# Substitutions in an antibody Fv against an Mrr domain protein

A tyrosine stands out among the glutamates, lysines and arginines of this binding site, where helices and strands present small hydrophobic patches between charged groups. The target is a type IV restriction endonuclease Mrr domain-containing protein from unclassified Candidatus Bathyarchaeota, and the binder is an antibody Fv.

Target sequence: MTGEGLEERIARVAEKYGWEVKLRKKHGKRIQDLVLTRRGIVLVIQVKDLSSPASPRDVAQTRKDADEYVRYLLEEVLGVMIVPVLVSRGISEKAMRKARSYGVRHYTPEELEELLK

Starting design: VH: DVQLQESGPSLVKPSQTLSLTCSVTGDSIRYRQWSWIRKFPGNRLEYMGFVDFTGKAEYNPSLKSRISITRDTSKNQYYLDLNSVTTEDTATYYCANYSLDYWGQGTLVTVSA VL: DIVLTQSPATLSVTPGNSVSLSCRASQSVSFALHWYQQKSHESPRLLIKYRTELMSGIPSRFSGSGSGTDFTLSINSVETEDFGMYFCQQSYEDIQTFGGGTKLEIK

A model of the two together, with the target as the first chain:
Amino acid sequence: MTGEGLEERIARVAEKYGWEVKLRKKHGKRIQDLVLTRRGIVLVIQVKDLSSPASPRDVAQTRKDADEYVRYLLEEVLGVMIVPVLVSRGISEKAMRKARSYGVRHYTPEELEELLK
Amino acid sequence: DVQLQESGPSLVKPSQTLSLTCSVTGDSIRYRQWSWIRKFPGNRLEYMGFVDFTGKAEYNPSLKSRISITRDTSKNQYYLDLNSVTTEDTATYYCANYSLDYWGQGTLVTVSA
Amino acid sequence: DIVLTQSPATLSVTPGNSVSLSCRASQSVSFALHWYQQKSHESPRLLIKYRTELMSGIPSRFSGSGSGTDFTLSINSVETEDFGMYFCQQSYEDIQTFGGGTKLEIK
Repeated sequence: MTGEGLEERIARVAEKYGWEVKLRKKHGKRIQDLVLTRRGIVLVIQVKDLSSPASPRDVAQTRKDADEYVRYLLEEVLGVMIVPVLVSRGISEKAMRKARSYGVRHYTPEELEELLK
Repeated sequence: DVQLQESGPSLVKPSQTLSLTCSVTGDSIRYRQWSWIRKFPGNRLEYMGFVDFTGKAEYNPSLKSRISITRDTSKNQYYLDLNSVTTEDTATYYCANYSLDYWGQGTLVTVSA
Repeated sequence: DIVLTQSPATLSVTPGNSVSLSCRASQSVSFALHWYQQKSHESPRLLIKYRTELMSGIPSRFSGSGSGTDFTLSINSVETEDFGMYFCQQSYEDIQTFGGGTKLEIK
């Protein structure tokens, strides 16, 4: 019995502050993504719960996941702000530059929890 | 606070369509997701489905050929239509938000000839 | 389809004693397991979110534990207002499901 993972912590904080939470999984695999929705803002979140810093590949995957979610949101996209979010405790300088270029927001778990308030 | 209230008939004949309305006050329904749940005699709960903030619905596979969940954001209401009902559809019907922390008080619908 | 099996179906208890209610999932639901109470003629009330988080206004004698496939709701020192139905519910999938319930009744 380990303590709660980052995904569980984020889900609890999100629900506390009025976000609706969807868990995204890859064909029954462990939950690695969250979709949080509040008042027309949609955060498409990839959580990297590892000791190593987030990489440029993680940033690219975060952008891809958000683009797939936009395609899923057919008719209502124009009333909605979709924000790709990568959550990790660290991020390399190369990955941060890629995040800026790709429009991906990076937060530590604590920074995201404050943002969700 | 968000409040939900079910309305509709309390008696429906077999083969007819059961139609219920959920009226929501305290917030706009536009940017949230909304559920229908029912409780059978014998206290079994069944999640029926939801409509998302884009107006797209997803349904319990056991009901998907008979169920429709829709919304009208201008009236701040969402709806359940359940076609071709039988006596096995007799239940108390609840509306609730997607997170299932706000519930209506429920409405008993009896399906009887 | 994720099936939640609750046991026992009925639990008779004398007020003041402690009880545990079991919920077992047919496959892992990770942390996405929640507990509800429903008294006669009332709507379900959310007690515990995400296996362990006690909701505001719920007495501290309620607690939850478990992860994956096996979950427990514990009531320390049952009070007369605690009698009724208890359901677990999973939100691991978008089409959520409920357990069959445990009826908590006076012995």

Binder residues are marked HC (heavy chain) or LC (light chain), and unmarked residues belong to the target. Numbering runs sequentially along each chain and follows no antibody scheme. Nothing here is measured: the structures are predicted, and each effect is judged by how the modelled interface scores.

At the start, the LC lies against the target helix bearing E8, R12 and E15, while the HC reaches E20, R39 and Y72. Each variant is built on the best design so far, called the working design, and compared with it.

## 1. LC K49P

LC K49P is expected to reduce affinity. This framework lysine, just before CDR-L2, only grazes target E15, and so does the proline. The losses appear elsewhere, in the hydrogen bonds from HC Q33 to K22 and from HC E58 to Y72. Proline removes a positive charge and restricts the backbone, which may alter how the Fv sits.

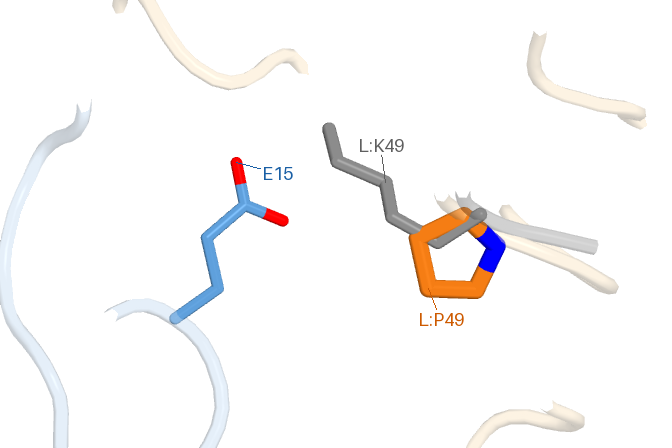
LC K49P beside target E15, with the old side chain gray, the new one orange and the target in blue. The close-ups each come from a single predicted structure, whose polar contacts are dashed; the text follows the consensus of the predictions, so the two can differ.

## 2. HC F53N

HC F53N is predicted to be neutral. The CDR-H2 phenylalanine rests on target T37, V42, L73 and V80, whereas asparagine only brushes T37 and V80. HC D101 also leaves the vicinity of the like-charged E15. Either the ring contributes little or its loss is offset. The working design is unchanged.

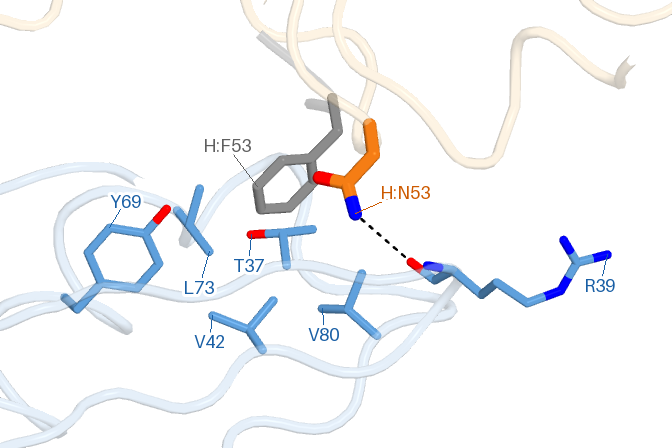
HC F53N among target T37, V42, L73 and V80.

## 3. HC S99G

Predicted binding is about the same with HC S99G. The CDR-H3 serine has marginal contact with target E15 and E20, and glycine has no lasting contact. HC R30 gains a hydrogen bond to the L78 backbone and HC Y98 settles against K22, but without net benefit, so serine stays.

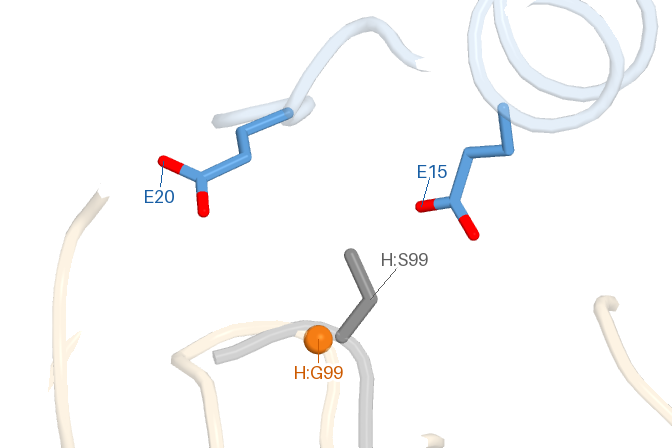
HC S99G near target E15 and E20.

## 4. HC F53L + LC D94F

HC F53L + LC D94F is computed to be highly unfavorable. Beforehand, HC F53 covers the patch around target L73 and LC D94 forms a salt bridge with K22. The variant cannot be placed reliably on the target, so there are no new contacts to interpret. Phenylalanine may suit the charged surroundings of K22 poorly, but neither substitution is tested alone.

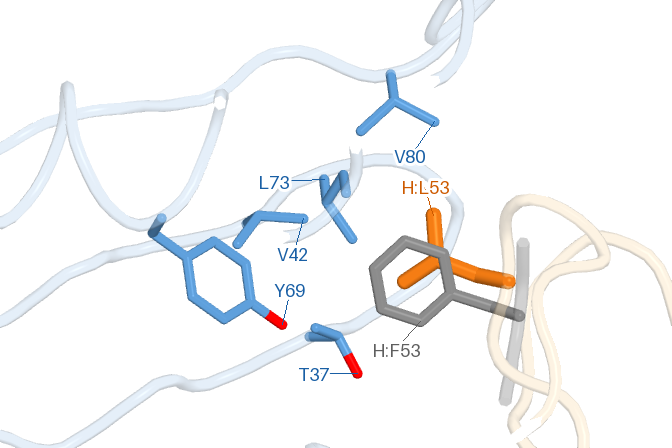
HC F53L with target T37, V42, L73 and V80.

## 5. HC R30K + HC Y31D + HC T54V

HC R30K + HC Y31D + HC T54V leaves expected affinity essentially unchanged and is not kept. HC Y31 lies against target R39 and G40, and the aspartate retains the R39 contact while adding a salt bridge. HC V54 meets E76 as the similarly shaped threonine does, and HC position 30 stays out of steady contact. R39 appears to accept either an aromatic or an acidic partner.

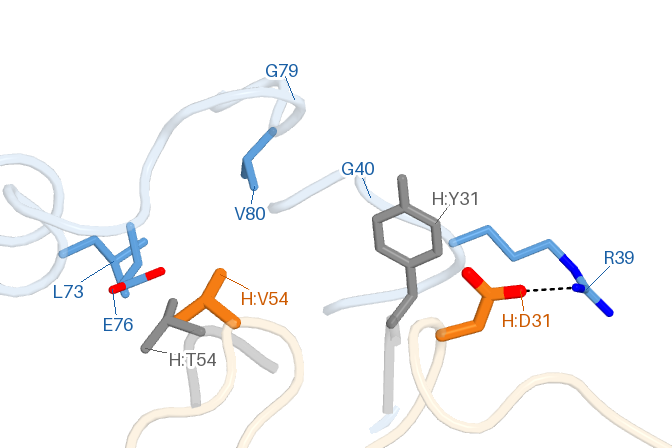
HC Y31D + HC T54V with target R39, G40 and E76.

## 6. LC E93D

LC E93D is neither superior nor inferior by the score, and is set aside. Shortening this CDR-L3 side chain removes a glancing contact with target K25. Its neighbor LC D94 loses the salt bridge to K22, while HC F50 and HC Y98 close against that lysine. Aromatic packing may compensate for the lost ion pair.

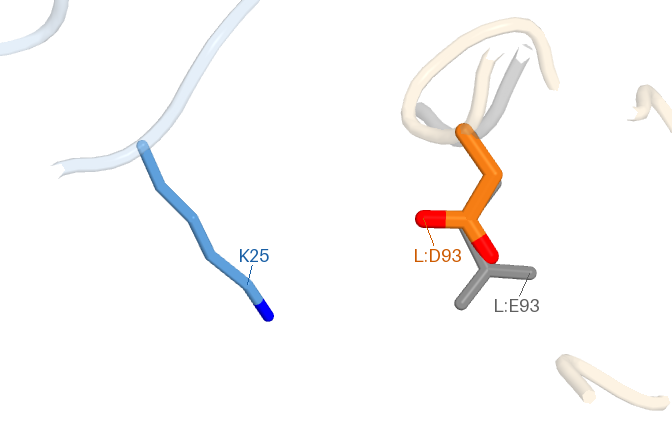
LC E93D next to target K25.

## 7. HC R32N

Predicted binding is weaker with HC R32N. Both side chains lie against target E20, and LC E53 even gains a salt bridge to R12, so the contacts do not explain the result. One possibility is that a positive charge near E20 helps without forming a direct ion pair.

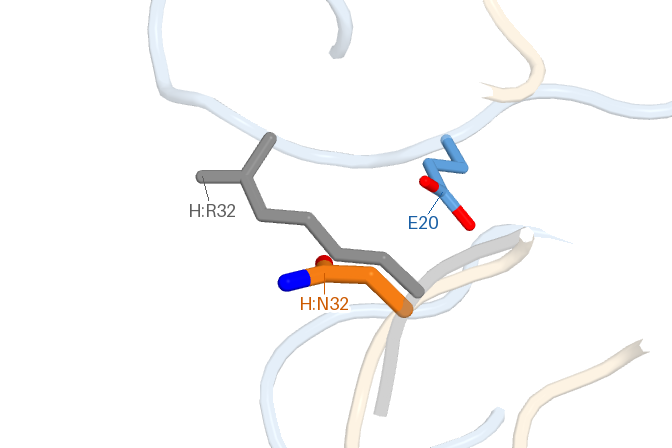
HC R32N alongside target E20.

## 8. HC F53S + HC A57T

HC F53S + HC A57T is expected to enhance affinity and becomes the working design. Serine gives up the ring's hydrophobic contacts and only skims target T37, while HC position 57 has no steady contact before or after. Elsewhere, HC Y98 packs against K22 and HC D101 no longer sits close to E15.

A smaller residue may let the HC settle differently. However, both secondary changes also occur in neutral variants, so they are an incomplete explanation, and the credit belongs to the pair of substitutions.

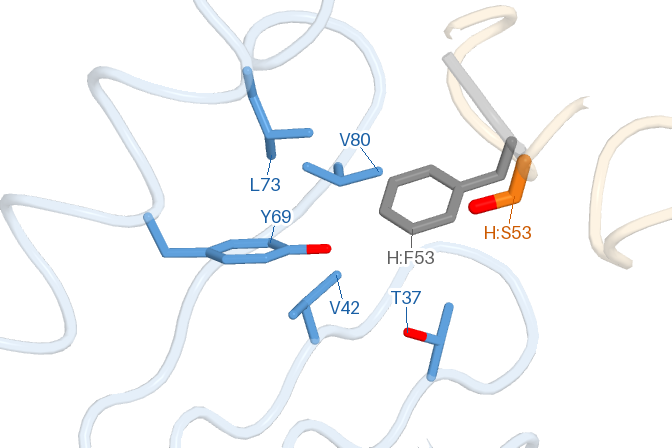
HC F53S facing target T37, V42, L73 and V80.

## 9. HC Q33D + LC A32V + LC Y92Q

The combination HC Q33D + LC A32V + LC Y92Q is predicted to be deleterious. HC Q33 hydrogen bonds to both acidic E20 and basic K22 on the target, a task suited to a neutral amide. Aspartate keeps the backbone hydrogen bond and pairs with K22, but puts a negative charge beside E20. LC V32 gains packing on L23, while LC Q92 loses the tyrosine's packing on K25 and I31. Repulsion is a plausible cause, though it is not isolated.

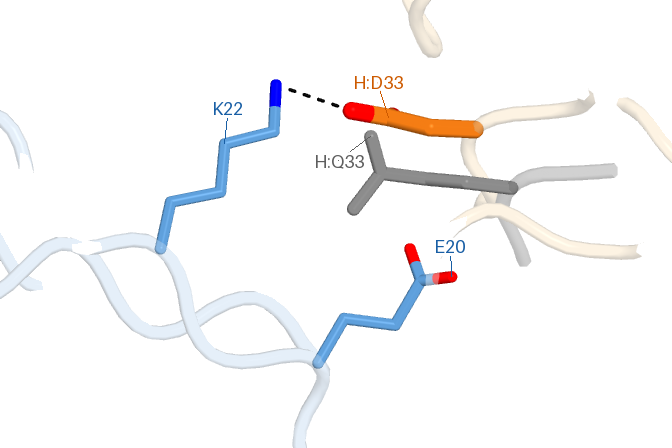
HC Q33D with target E20 and K22.

## 10. LC T52Q

LC T52Q is computed to be favorable and is carried forward. Threonine hydrogen bonds to target R12, whereas the longer glutamine reaches the N-terminus, lying against M1 and bonding to the T2 backbone.

The rest of CDR-L2 adjusts. LC R51 packs against E8 and escapes the like charge of R12, and LC E53 meets M1 and R12, although LC Y50 loses its backbone hydrogen bond to R12. The added reach probably seats the whole loop better.

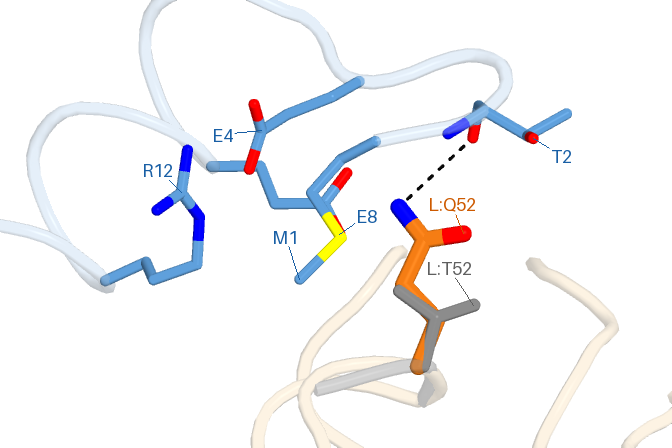
LC T52Q near target M1, T2, E8 and R12.

## 11. HC D27E + HC K56R

HC D27E + HC K56R is inferior by the score. Both charges are conserved, yet HC E27 fails to keep the aspartate's salt bridge to target R39. HC R56 reproduces the lysine's packing and hydrogen bond at Y72, but HC E58 loses its bond to that tyrosine and HC T54 leaves E76. Side-chain geometry seems to matter as well as charge at one or both positions.

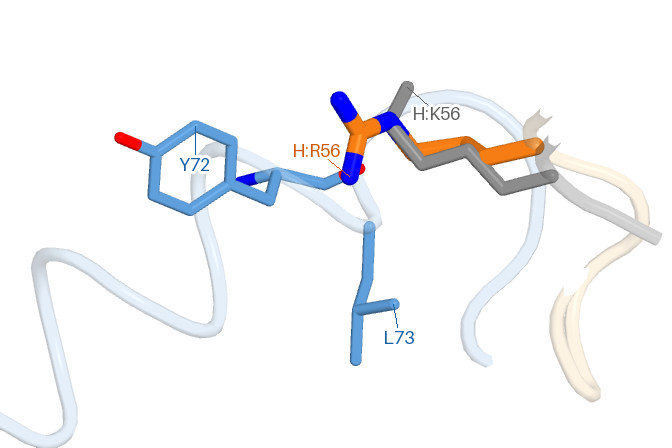
HC K56R beside target Y72 and L73.

## 12. LC F31M

LC F31M is expected to reduce affinity sharply. The CDR-L1 phenylalanine spans target E7, E8 and A11 on the helix, together with L23 and I31. With methionine, no dependable binding orientation emerges. Hydrophobicity alone appears insufficient, perhaps because a flexible chain cannot fill this space as a flat, rigid ring does.

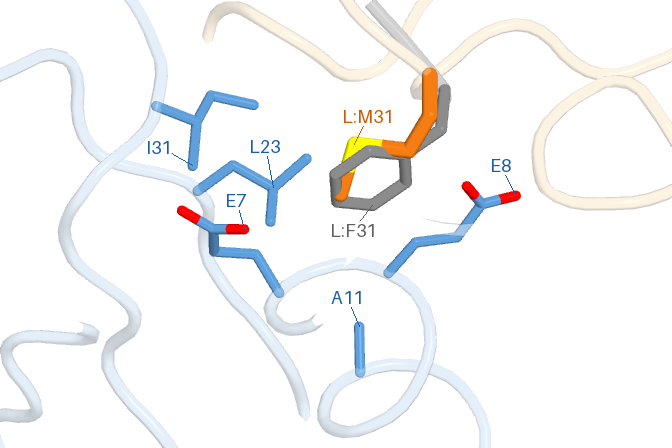
LC F31M amid target E7, E8, A11, L23 and I31.

## 13. HC D27E + LC Q52S

With HC D27E + LC Q52S, predicted binding is much weaker. HC E27 again lacks the salt bridge to target R39. LC S52 abandons M1 and T2 and bonds to R12, as the original threonine does. LC R51 loses its T2 hydrogen bond and E8 packing and returns to the like charge of R12. This reversal supports the value of reach at LC position 52, although the HC substitution may share the cost.

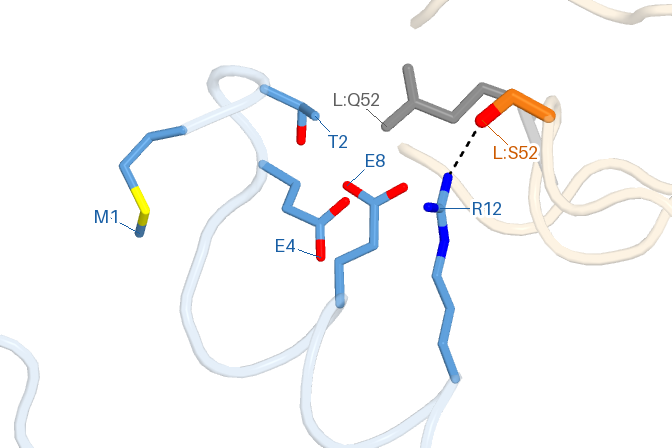
LC Q52S with target M1, T2, E8 and R12.

## 14. HC R32A + HC Q33P + HC T54S

HC R32A + HC Q33P + HC T54S is predicted to be strongly deleterious. Alanine and proline retain only faint contact with target E20, and the hydrogen bonds from HC Q33 to E20 and K22 disappear. Proline has neither a backbone NH nor a polar side chain to offer this strand. HC S54 keeps L73 but loses E76, and even LC Q52 comes off M1. The loosened hold on the strand is a likely, though unseparated, contributor.

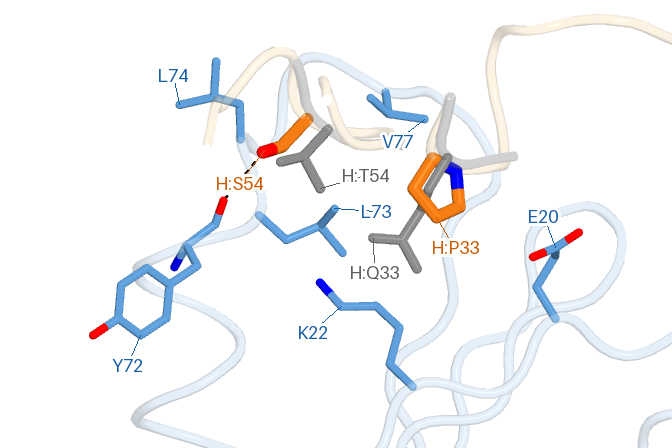
HC T54S + HC Q33P with target E20, K22 and L73, the old binder superimposed on the new pose.

## 15. HC Y98F + LC Y92Q + LC Q96R

HC Y98F + LC Y92Q + LC Q96R is superior by the score, and all three substitutions enter the working design. Without its hydroxyl, the HC 98 ring goes from marginal contact to packing on target E20 and K22. LC Q92 keeps K25 and trades I31 for a hydrogen bond to Q32, while LC R96 just reaches V21. LC K49 now rests on E15 and LC D94 pairs with R24, although HC Q33 loses its K22 bond and HC T54 its L73 contact.

LC Y92Q also appears in the unfavorable variant 9, without the Q32 bond, so its role may depend on its companions.

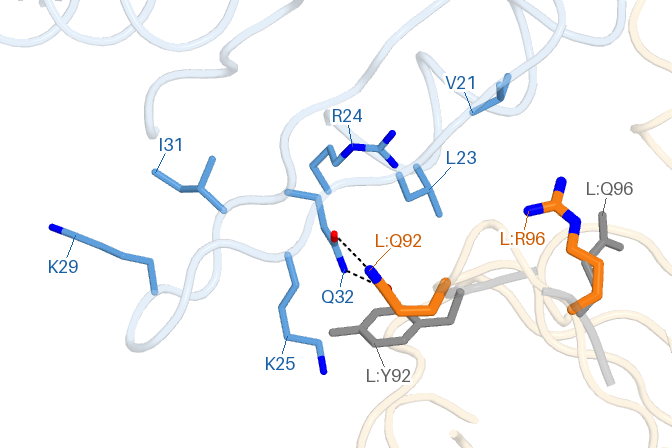
LC Y92Q + LC Q96R near target V21, R24, K25 and Q32.

## 16. LC F31L + LC R51K

A large reduction in affinity is expected from LC F31L + LC R51K. Leucine lies on target E4 and E8, giving up the ring's contacts with E7, A11 and L23. Lysine keeps neither the arginine's salt bridge to E8 nor its hydrogen bonds to the T2 and G3 backbone, perhaps because it lacks the broad guanidinium group. New salt bridges from HC D27 to R39 and HC D52 to K22 do not compensate.

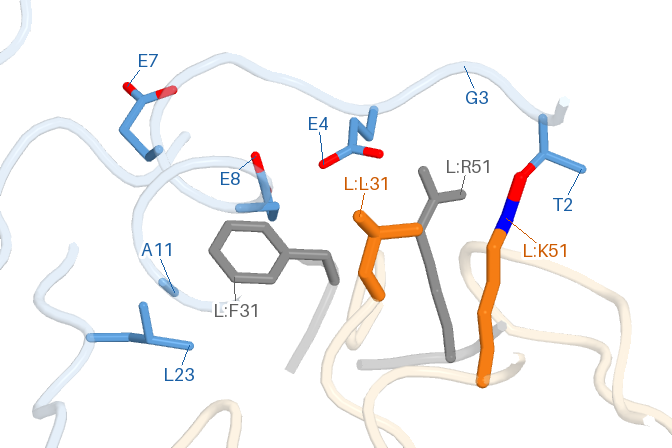
LC F31L + LC R51K with target T2, G3, E4, E8, A11 and L23.

## 17. LC F31Y + LC A32F

LC F31Y + LC A32F is computed to be very unfavorable. The bulky LC F32 takes over contacts with target E7, E8 and L23, while LC Y31 shifts to E4, G5 and E8, so neither covers A11. Across the interface, HC K56 and HC E58 lose contacts around Y72. Adjacent rings may crowd the site and displace the Fv, though the added hydroxyl could also be responsible.

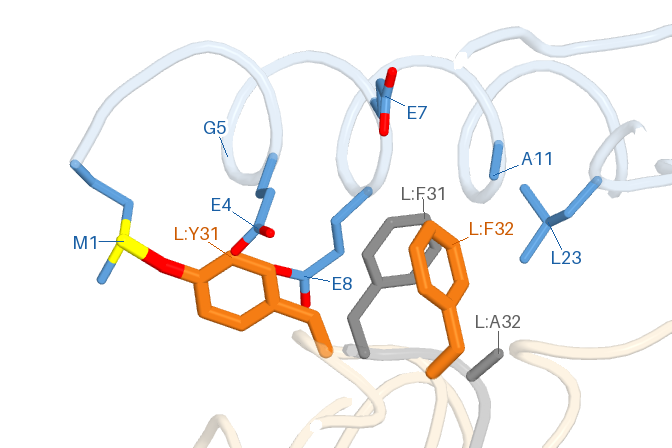
LC F31Y + LC A32F among target E4, G5, E7, E8, A11 and L23.

## 18. HC I29V

HC I29V is predicted to be neutral and is not retained. Neither side chain makes lasting contact with the target. HC R32 gains a hydrogen bond to the G18 backbone and LC S30 packs against Q32, with no evident benefit.

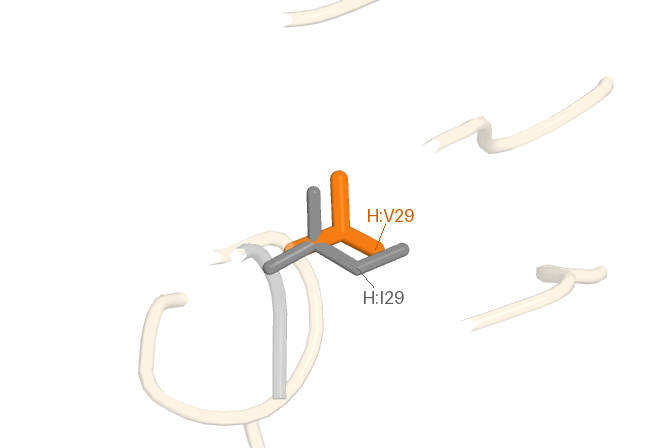
HC I29V, with no target residue close enough to be drawn.

## The resulting design

The best design is variant 15, with predicted binding far stronger than at the start. It carries HC F53S + HC A57T + HC Y98F + LC T52Q + LC Y92Q + LC Q96R.

Final design: VH: DVQLQESGPSLVKPSQTLSLTCSVTGDSIRYRQWSWIRKFPGNRLEYMGFVDSTGKTEYNPSLKSRISITRDTSKNQYYLDLNSVTTEDTATYYCANFSLDYWGQGTLVTVSA VL: DIVLTQSPATLSVTPGNSVSLSCRASQSVSFALHWYQQKSHESPRLLIKYRQELMSGIPSRFSGSGSGTDFTLSINSVETEDFGMYFCQQSQEDIRTFGGGTKLEIK

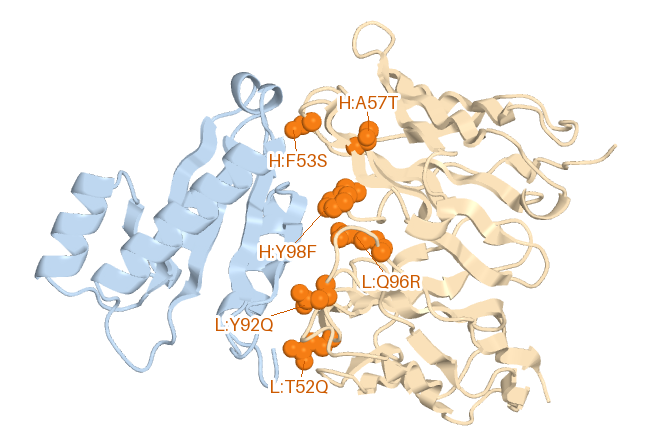
The whole final complex, with the target pale blue, the binder pale orange and side chains that differ from the start as orange spheres.

## What this target wants from a binder

On the LC, the predictions favor phenylalanine at position 31, spanning target E7, E8, A11 and L23, with a small neighbor at LC 32. They also favor long hydrogen-bonding side chains toward the target's N-terminus: LC R51 pairs with E8 and, like LC Q52, bonds to the backbone there. LC K49 and LC Y50 hold E15, while LC Q92 and LC D94 supply polar partners for Q32 and R24.

On the HC, the favored arrangement puts arginine at position 32 and a neutral amide at position 33, near target E20, with HC F50 and HC F98 against K22. HC K56 and HC E58 engage Y72. HC position 53 needs no large hydrophobe, and serine is favored there in combination with HC T57.

The predictions argue against replacing LC F31, shortening LC Q52 or HC R32, and putting proline at LC 49. Variants with aspartate or proline at HC 33 also fare poorly, as do those with the charge-preserving HC D27E or LC R51K, though these are seen only in combinations. On this highly charged surface, the favored side chains match the target in shape and reach as well as in charge.